Substitutions in a nanobody against a Bacteroidota cyclic nucleotide-binding domain protein

The target is a cyclic nucleotide-binding domain-containing protein from Bacteroidota, possibly just one domain of it. The site is mostly helical, with some strand and loop residues, and mixes charged and aromatic side chains.

Target sequence: MILNVFYHLYFYYMQENVTCTKLLIMPNQLYHHIVKLVPAFEKEVEKVLPYFEKRSFPKDYILIKEGNMVDEFYFVLNGCLQIYFTDHSGSKNTIHFAIENWWVTEYNAFLGAPAAHFSIAALEETEVLFIKKEKFNEMLLDFPFMAIYFNKIHMRAYGAALQKQKTYAVTSKKDFHYYFCTHYPDLVKRFPDDVFASYIGISTEELAILNKNFRS

Starting nanobody (VHH, 121 residues): EVQLVESGGGVVQPGGSLRLSCAASGFKFGEVDMYWYRQAAGIERELIASIEPGDIAYYVDSVKGRFTISRDNSENTMYLQMNSLRAEDTGLYYCAADKFDRPWQGESSYWGQGTLVTVSS

Folding the sequences together gives this model.
């Protein structure tokens, strides 16, 4: 039975009518994301949703800290997460971020390494669905089509990571900044300057110069 | 600039047929996943059909056997042939496209403005 697609509107409507039924409906967002990638299994997707739990984090909350064990995998419903490490000087170095409809964890630790090599923190108030490792493995056994879904997700993510590595190798920081600001202006507005500067691989002073020139 | 423009919507009686078109500019059709979505009044947008590079098509159960997705890469146009239309097929129909060439993780989608299909007696 597909409960989440139509009941989201009932919840919204009922909030206007005093006797609002405050049913917690499974997020339609993850349902739609899975169906998009594995539409042949549409009827089965509803059965997978109960494996996930919702959680919210305030800005600056550290979901995963370097050195800790990791047993959770996150799907971003709303907000923005930074993936970073702290160098010897105590400076944060942003290697990646995750926004709406992205999966994120510290994969080495999630796969079995004893400690996370990267931290993950909220850049803004962030709402996620999460699943613990034990339940994730159970889900893949009970619903093997989810392995097809995650294979598509992870092949796309790996291709993007290789493209980013190529960009760092062959593109000037000025050209990378110009490209990113031109194609993703709304995303750039979500980042603090120090986060964006570290993501590009420049100082905040250099970013200020590039931003001034971009506006001209 | 990526643009997707739907056309072919209209009013049709139950049991009738319509053919929707989605004309694309700003990318090559053969290199992306393409989708048809529908939105009935007061309901979230739902996927109804998809087509991958290599013309592999998928359908949700509610339209399977009645709708056919296809594309013509030489005209940069995608189609949705809708047969045996029902009242519940009434809604705004959107085409969408995904590209995989991002320098960072994730996916992006491009959307058309939609074309209205009304199935009424």
């Amino acid at each position: 039975m597909i409960l989440n697609v139509f009941y989201h509107l009932y919840f919204y409507y009922m909030q206007e009518n005093v006797t609002c039924t405050k049913l917690l409906i499974m997020p339609n967002q993850l349902y739609h994301h899975i169906v998009k990638l594995v539409p042949a299994f549409e009827k089965e997707v509803e059965k997978v949703l109960p494996y996930f739990e919702k959680r919210s984090f305030p800005k600056d909350y550290i979901l995963i800290k370097e050195g800790n064990m990791v047993d959770e995998f996150y799907f971003v419903l709303n907000g923005c997460l930074q993936i970073y490490f702290t160098d010897h000087s105590g400076s944060k170095n942003t290697i990646h971020f995750a926004i709406e409809n992205w999966w994120v964890t510290e994969y080495n630790a999630f796969l079995g390494a004893p400690a996370a090599h990267f931290s993950i923190a909220a850049l803004e108030e962030t709402e996620v669905l999460f699943i613990k490792k034990e339940k994730f493995n159970e889900m893949l056994l009970d619903f093997p089509f989810m392995a097809i879904y995650f294979n598509k997700i992870h092949m796309r993510a790996y291709g993007a990571a290789l493209q980013k590595q190529k960009t760092y190798a062959v593109t000037s920081k000025k050209d990378f900044h110009y490209y990113f600001c031109t194609h993703y202006p709304d995303l750039v507005k979500r980042f603090p300057d120090d986060v964006f500067a570290s993501y590009i691989g420049i100082s905040t002073e250099e970013l200020a110069i590039l931003n001034k020139n971009f506006r001209s | 600039e990526v643009q997707l423009v739907e056309s072919g919507g209209g009013v049709v009686q139950p049991g009738g047929s319509l053919r929707l078109s989605c004309a694309a500019s700003g990318f090559k059709f053969g290199e992306v996943d393409m989708y048809w979505y529908r939105q009935a009044a007061g309901i979230e947008r739902e996927l109804i059909a998809s087509i991958e590079p290599g013309d592999i098509a998928y359908y949700v159960d509610s339209v399977k056997g009645r709708f056919t997705i296809s594309r013509d890469n030489s005209e940069n146009t995608m189609y949705l042939q809708m047969n045996s239309l029902r009242a519940e097929d009434t809604g705004l129909y959107y085409c969408a496209a995904d590209k995989f060439d991002r320098p960072w993780q994730g996916e992006s989608s491009y959307w058309g403005q939609g074309t209205l299909v009304t199935v009424s007696s």

All structures and binding outcomes here come from computational prediction, and none is measured. Numbering runs sequentially along each chain and follows no antibody scheme. Substitutions are always in the binder, and each variant is built on and compared with the best design so far, called the reference.

1. Y to E at position 35, S to I at position 50 and W to Y at position 104 are predicted to destabilize the complex severely. In the starting binder, Y35 rests against target K36, S50 grazes target P39, and W104 in CDR3 sits among target W102, F180, Y184 and L187. A smaller, more polar ring may suit that hydrophobic patch poorly, but the variant has no reliable pose, so the cause stays open.

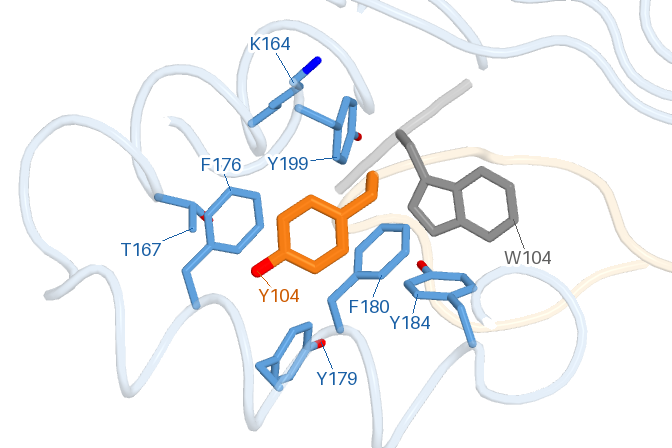
W to Y at position 104 near target F176, F180 and Y184, with the old side chain gray, the new one orange and target residues blue. Dashes in these pictures mark polar contacts in a single prediction; the discussion ignores those that don't recur across predictions.

2. Following D to P at position 101 and S to T at position 109, predicted affinity increases. Neither CDR3 position had a steady contact before. Now P101 has a backbone hydrogen bond with target Y184, T109 hydrogen bonds to target K36, and binder E107 gains a salt bridge to that lysine, although F100 comes off target R156. Proline may help by stiffening the loop, but its effect is not isolated. This becomes the reference.

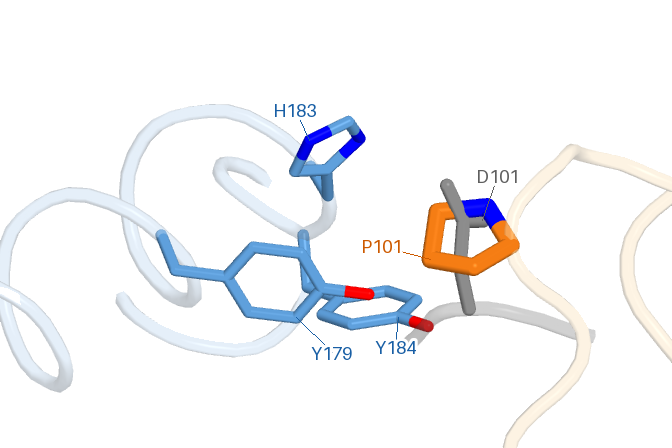
D to P at position 101 near target Y179, H183 and Y184, with the old binder laid onto the new pose.

3. When Y to W at position 58 and D to E at position 98 are applied, modelled binding weakens sharply. In the reference, Y58 in CDR2 lies against target P39, and D98 in CDR3 pairs with target K36. Both substitutions look conservative, yet the variant cannot be placed with confidence. Either the larger ring or the longer acid could be a poor fit.

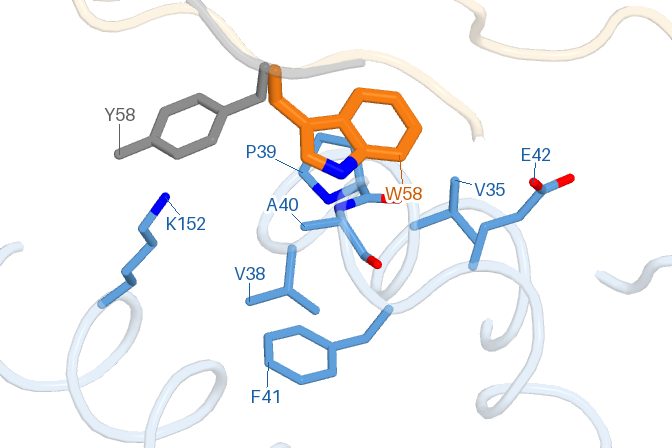
Y to W at position 58 near target P39 and A40, with the variant laid onto the earlier design's pose.

4. With S to G at position 50 and T to L at position 109, predicted binding strength is far lower than for the reference. Leucine lacks the hydroxyl that T109 offers target K36, and glycine may loosen the binder near target P39. Both explanations are inferences, since no dependable pose emerges.

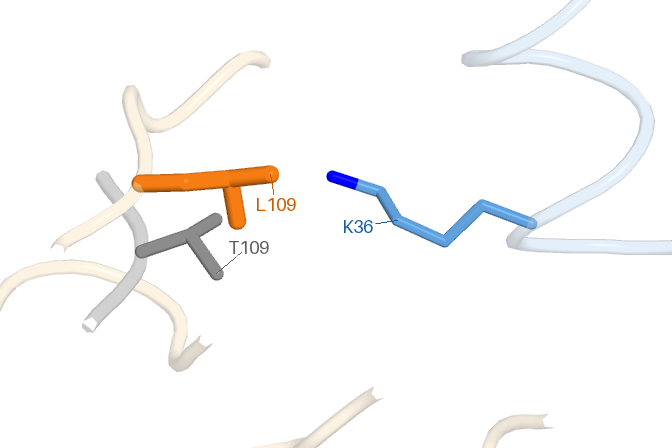
T to L at position 109 beside target K36.

5. The variant with D to E at position 33 and Y to D at position 35 shows greatly reduced binding in the prediction. These CDR1 positions supplied a salt bridge to target R156 and a ring against target K36, respectively. The new arrangement is uncertain, but simply offering acids to these basic residues seems insufficient. Both variants that trade Y35 for an acid fare badly, each alongside other substitutions.

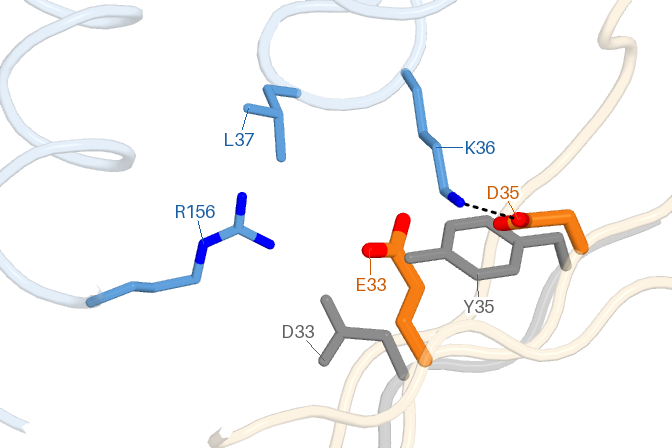
D to E at position 33 and Y to D at position 35, with target K36, L37 and R156.

6. Bottom line on R to P at position 102, P to F at position 103 and W to L at position 104: improved predicted binding. Binder R102 sat close to target R156, positive against positive, whereas P102 meets target Y179. P103 hardly reached target A160, while F103 lies against target K164, F176 and Y179, with a backbone hydrogen bond to Y199. L104 keeps contact with target W102 and exchanges Y184 for F180 and Y199. The pose shifts, and target R156 trades its salt bridge with binder D33 for backbone hydrogen bonds with F100 and P101. Less repulsion and fuller hydrophobic burial plausibly both contribute. The whole set carries forward.

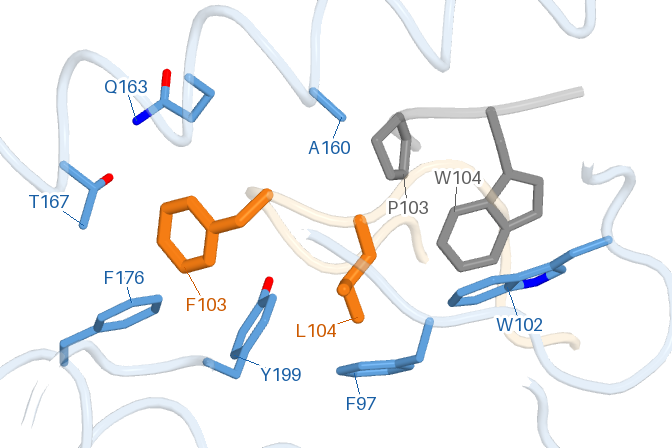
W to L at position 104 and P to F at position 103 near target W102, F176 and Y199, with the old binder laid onto the new pose.

7. Q to L at position 105 and E to S at position 107 are expected to destabilize the complex greatly. L105 still touches target W102 and A157 but cannot make glutamine's hydrogen bond to the backbone of target F97. E107 had a salt bridge to target K36, a hydrogen bond to H33 and a backbone hydrogen bond with W102, while S107 merely brushes target I99 and E100. The pose shifts, and the lost polar network is a likely reason for the drop.

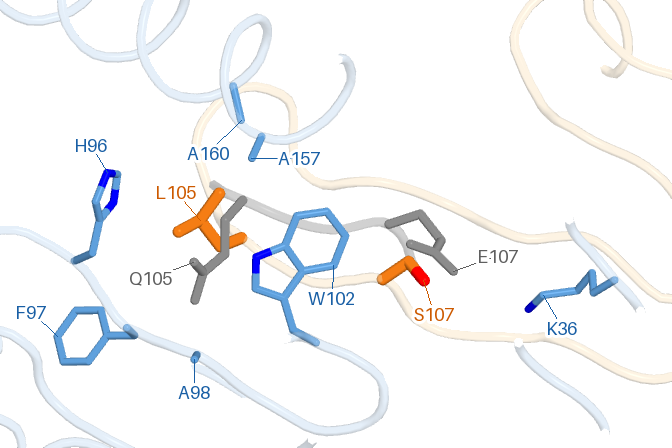
Q to L at position 105 and E to S at position 107, with target K36, H96, F97 and W102.

8. After P to L at position 101, F to L at position 103 and Y to F at position 110, computed affinity decreases steeply. The leucines keep much of the packing, L101 on target Y184 and L103 on target F176 and Y179, and position 110 was marginal anyway. Backbone hydrogen bonds from binder positions 100 and 101 to target R156 disappear, as does that from Q105 to target F97. The loop may be less well shaped, but the contacts explain the size of the loss poorly.

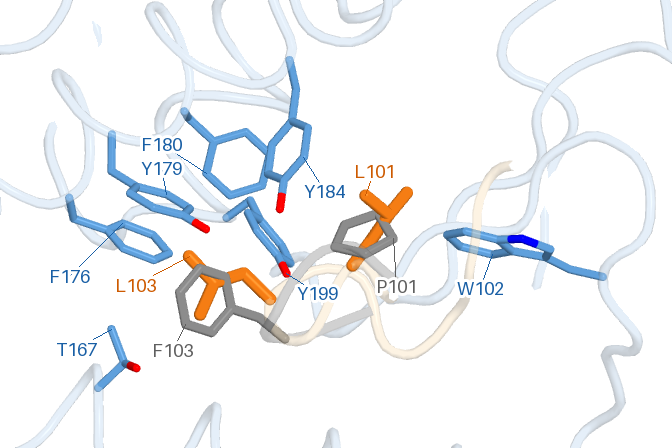
F to L at position 103 and P to L at position 101, with target F176, Y179, F180 and Y184.

9. With K to S at position 28, G to S at position 30, P to I at position 53 and S to R at position 108, binding is predicted to strengthen. None of these positions had a steady contact, and only R108 in CDR3 gains one, a salt bridge to target D186. That pairing is the most visible explanation, though the CDR1 and CDR2 substitutions could act indirectly. Binder Q105 meanwhile lets go of target F97 and W102. This variant is the new reference.

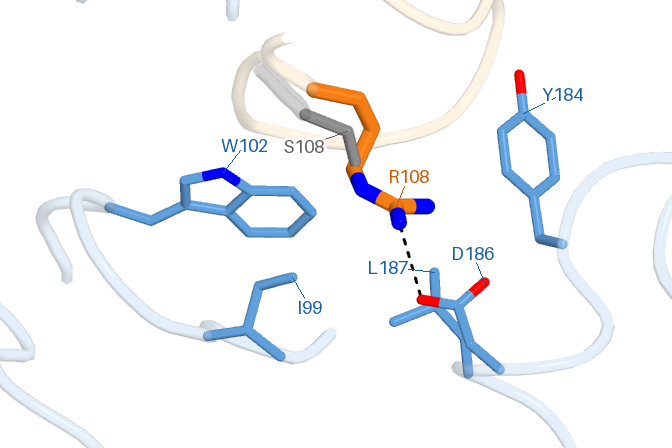
S to R at position 108 near target Y184, D186 and L187.

10. For D to E at position 33, Y to R at position 58, D to Y at position 98 and T to S at position 109, modelled binding strength is far below the reference. There, D33 again pairs with target R156, Y58 covers target P39 and A40, and D98 and T109 both hold target K36. Tyrosine cannot replace the D98 salt bridge, which makes it a suspect, but no trustworthy pose is available to check.

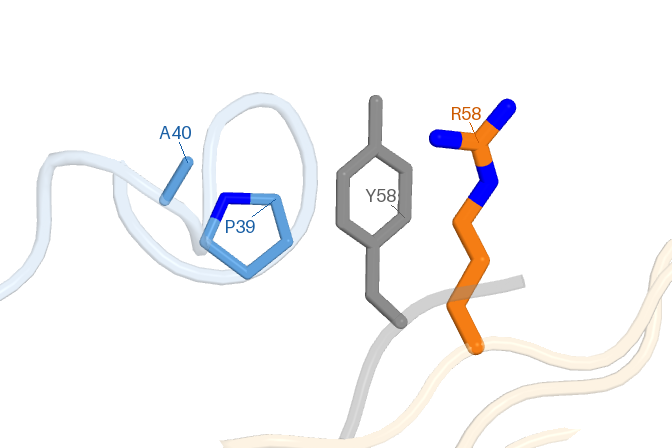
Y to R at position 58 beside target P39 and A40.

11. The variant with V to A at position 32 and F to L at position 100 shows essentially unchanged predicted binding. Position 32 in CDR1 has no steady contact either way, and L100 leans on target R156 as F100 did, so an aromatic ring seems optional there. The reference stays as it is.

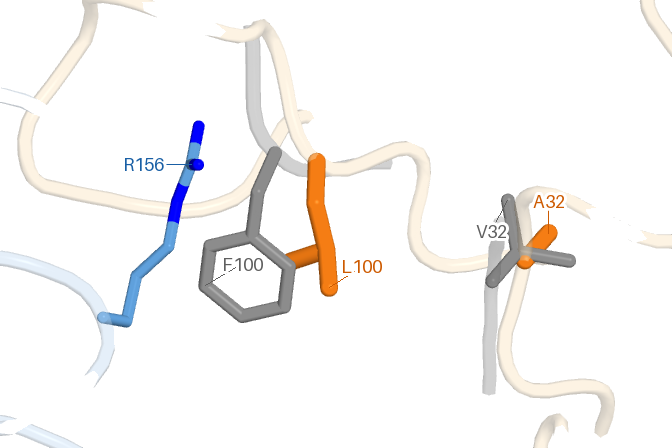
F to L at position 100 and V to A at position 32, with target R156.

12. The net result of E to Q at position 52 and F to M at position 103: predicted binding is about the same. Q52 in CDR2 gives up the salt bridge to target K152. M103 keeps target F176, Y179 and F180 and the backbone bond with Y199, while losing K164 and Y184. New contacts from binder L104 to target L187, and from Q105 to target A161 and K164, may compensate. Neither substitution is kept.

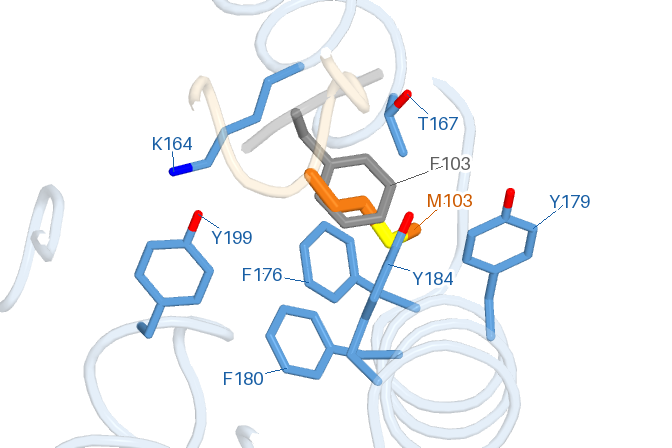
F to M at position 103 among target F176, Y179, F180 and Y199.

13. S to M at position 50, P to F at position 101, F to P at position 103 and Q to N at position 105 strongly destabilize the modelled complex. M50 reaches target P39, F101 stays on target Y184, and position 105 moves from target H96 to A157 and A160. P103 retains target F176 and the backbone bond with Y199 but loses K164, Y179, F180 and Y184. Underfilling this aromatic pocket probably hurts, and moving the proline may also distort the loop.

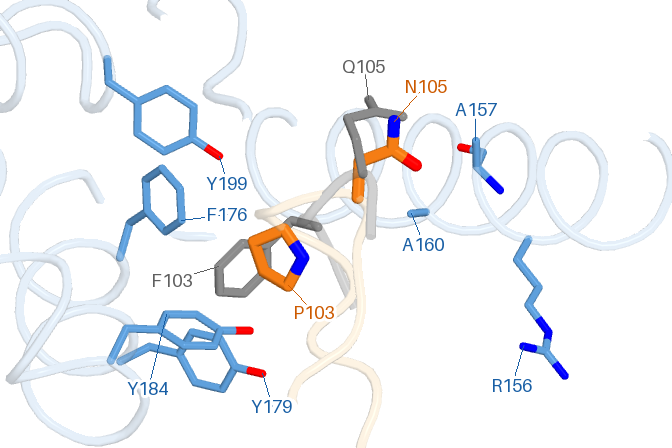
F to P at position 103 and Q to N at position 105, with target A157, A160, F176 and Y179.

14. Following V to A at position 32 and K to E at position 99, expected affinity increases. K99 in CDR3 had no steady partner, whereas E99 hydrogen bonds to target Y184. A32 makes no steady contact and also appeared in the neutral variant 11, so glutamate is the likelier contributor, though it is never tested alone. Both substitutions enter the reference.

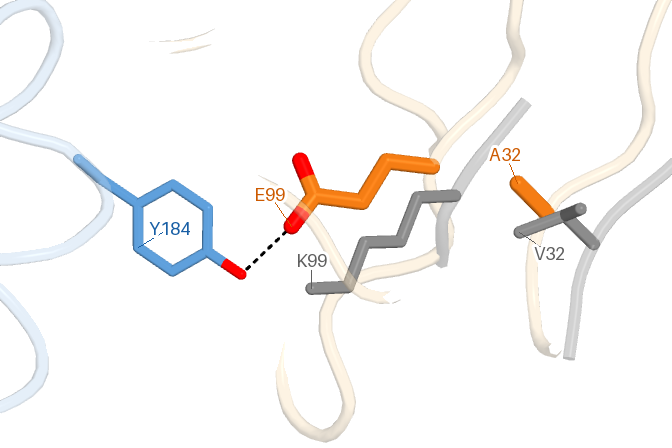
K to E at position 99 and V to A at position 32, with target Y184.

15. When Y to D at position 58, L to A at position 104 and R to K at position 108 are applied, binding is predicted to persist roughly unchanged. A104 keeps target W102 but loses F97 and F180, and K108 rests on target Y184 in place of arginine's salt bridge to D186. D58 stays on target P39 and adds a hydrogen bond to the backbone of A40. Gains may be cancelling losses, or the lost contacts may matter little. The reference is retained.

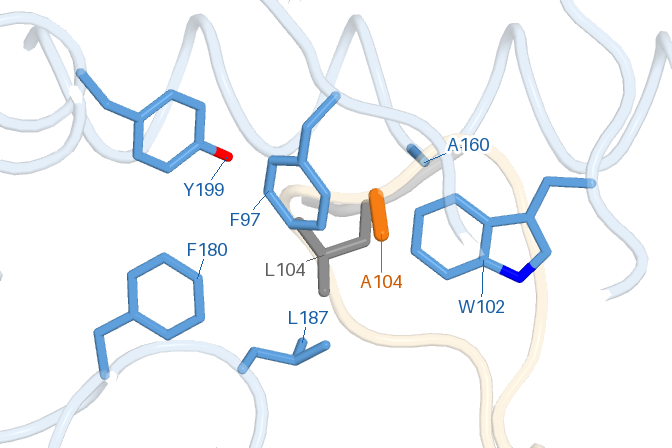
L to A at position 104 near target F97, W102 and F180.

16. With E to L at position 52, L to V at position 104 and E to M at position 107, computed binding strength is much lower than for the reference. L52 loses the salt bridge to target K152, and V104 no longer reaches target F97. M107 touches target H33 and keeps the backbone bond with W102, but loses the polar links to H33 and K36. Since variants 12 and 15 tolerate losing the charge at 52 and bulk at 104, suspicion falls mainly on position 107.

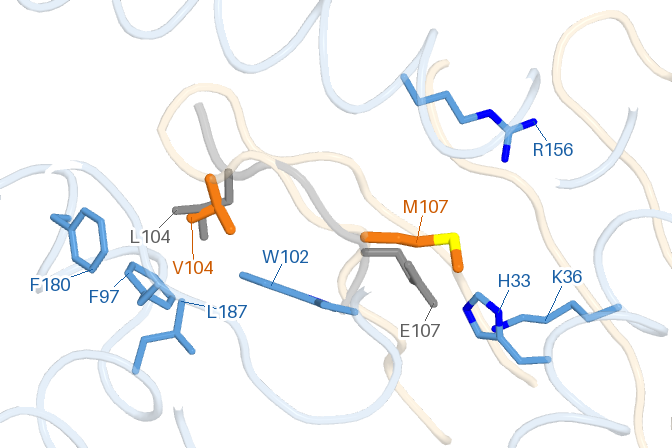
L to V at position 104 and E to M at position 107, with target H33, K36, F97 and W102.

17. The variant with P to M at position 101 and E to F at position 107 shows greatly reduced predicted binding. M101 keeps target Y184 and adds W102. F107 lies against target H33 and L37 with its backbone bond intact, but the salt bridge to target K36 and hydrogen bond to H33 are gone. Hydrophobic contact seems a poor exchange for those interactions, although losing the proline could also matter.

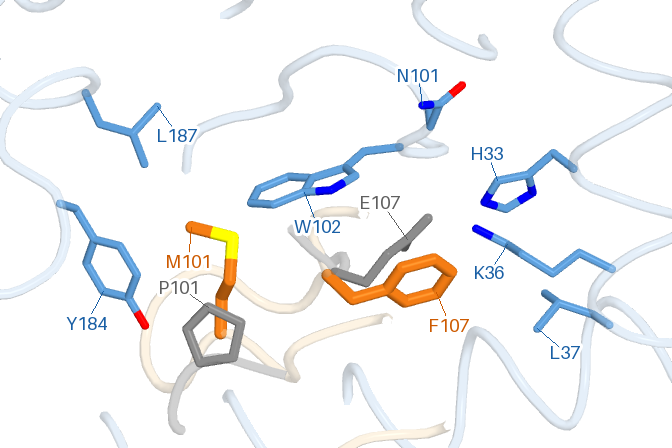
E to F at position 107 and P to M at position 101, with target H33, K36, L37 and Y184.

The best design overall is variant 14, which accumulates the substitutions of variants 2, 6, 9 and 14. It is predicted to bind far better than the starting nanobody, with a confidently modelled interface.

Final sequence: EVQLVESGGGVVQPGGSLRLSCAASGFSFSEADMYWYRQAAGIERELIASIEIGDIAYYVDSVKGRFTISRDNSENTMYLQMNSLRAEDTGLYYCAADEFPPFLQGERTYWGQGTLVTVSS

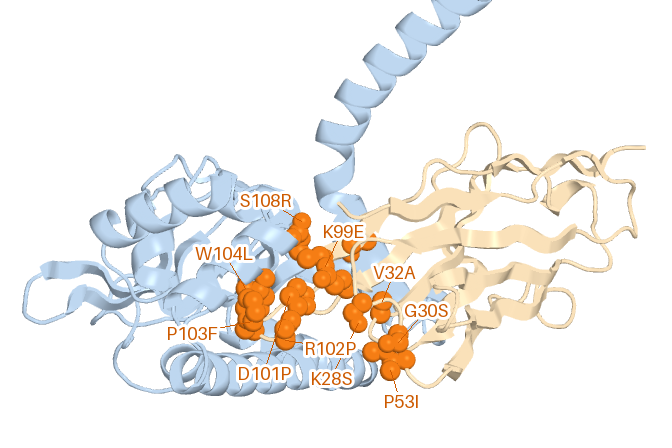
The whole final complex, with the target pale blue, the binder pale orange and side chains that differ from the start as orange spheres.

Against this target, the predictions favor a CDR3 with a hydrophobic tip and polar flanks. Binder position 103 suits a large nonpolar side chain against target F176, Y179 and F180: phenylalanine, or perhaps methionine. L104 covers target F97, W102 and F180, though this position appears more forgiving, as does position 100. Prolines at 101 and 102 accompany gains, and every variant replacing P101 does much worse, always with other substitutions present.

Around that tip, the favored design sets D98 and E107 against target K36, with Y35 lying alongside the lysine. It also pairs E99 with target Y184, Q105 with target H96 and F97, R108 with target D186, and E52 with target K152, although the last two salt bridges look negotiable.

The predictions argue most consistently against replacing binder E107 with an uncharged residue. They also disfavor altering D98, making position 35 acidic, shrinking position 103 to proline or leucine, and putting a positive charge beside target R156. Because every variant combines substitutions, these preferences remain inferences about individual positions.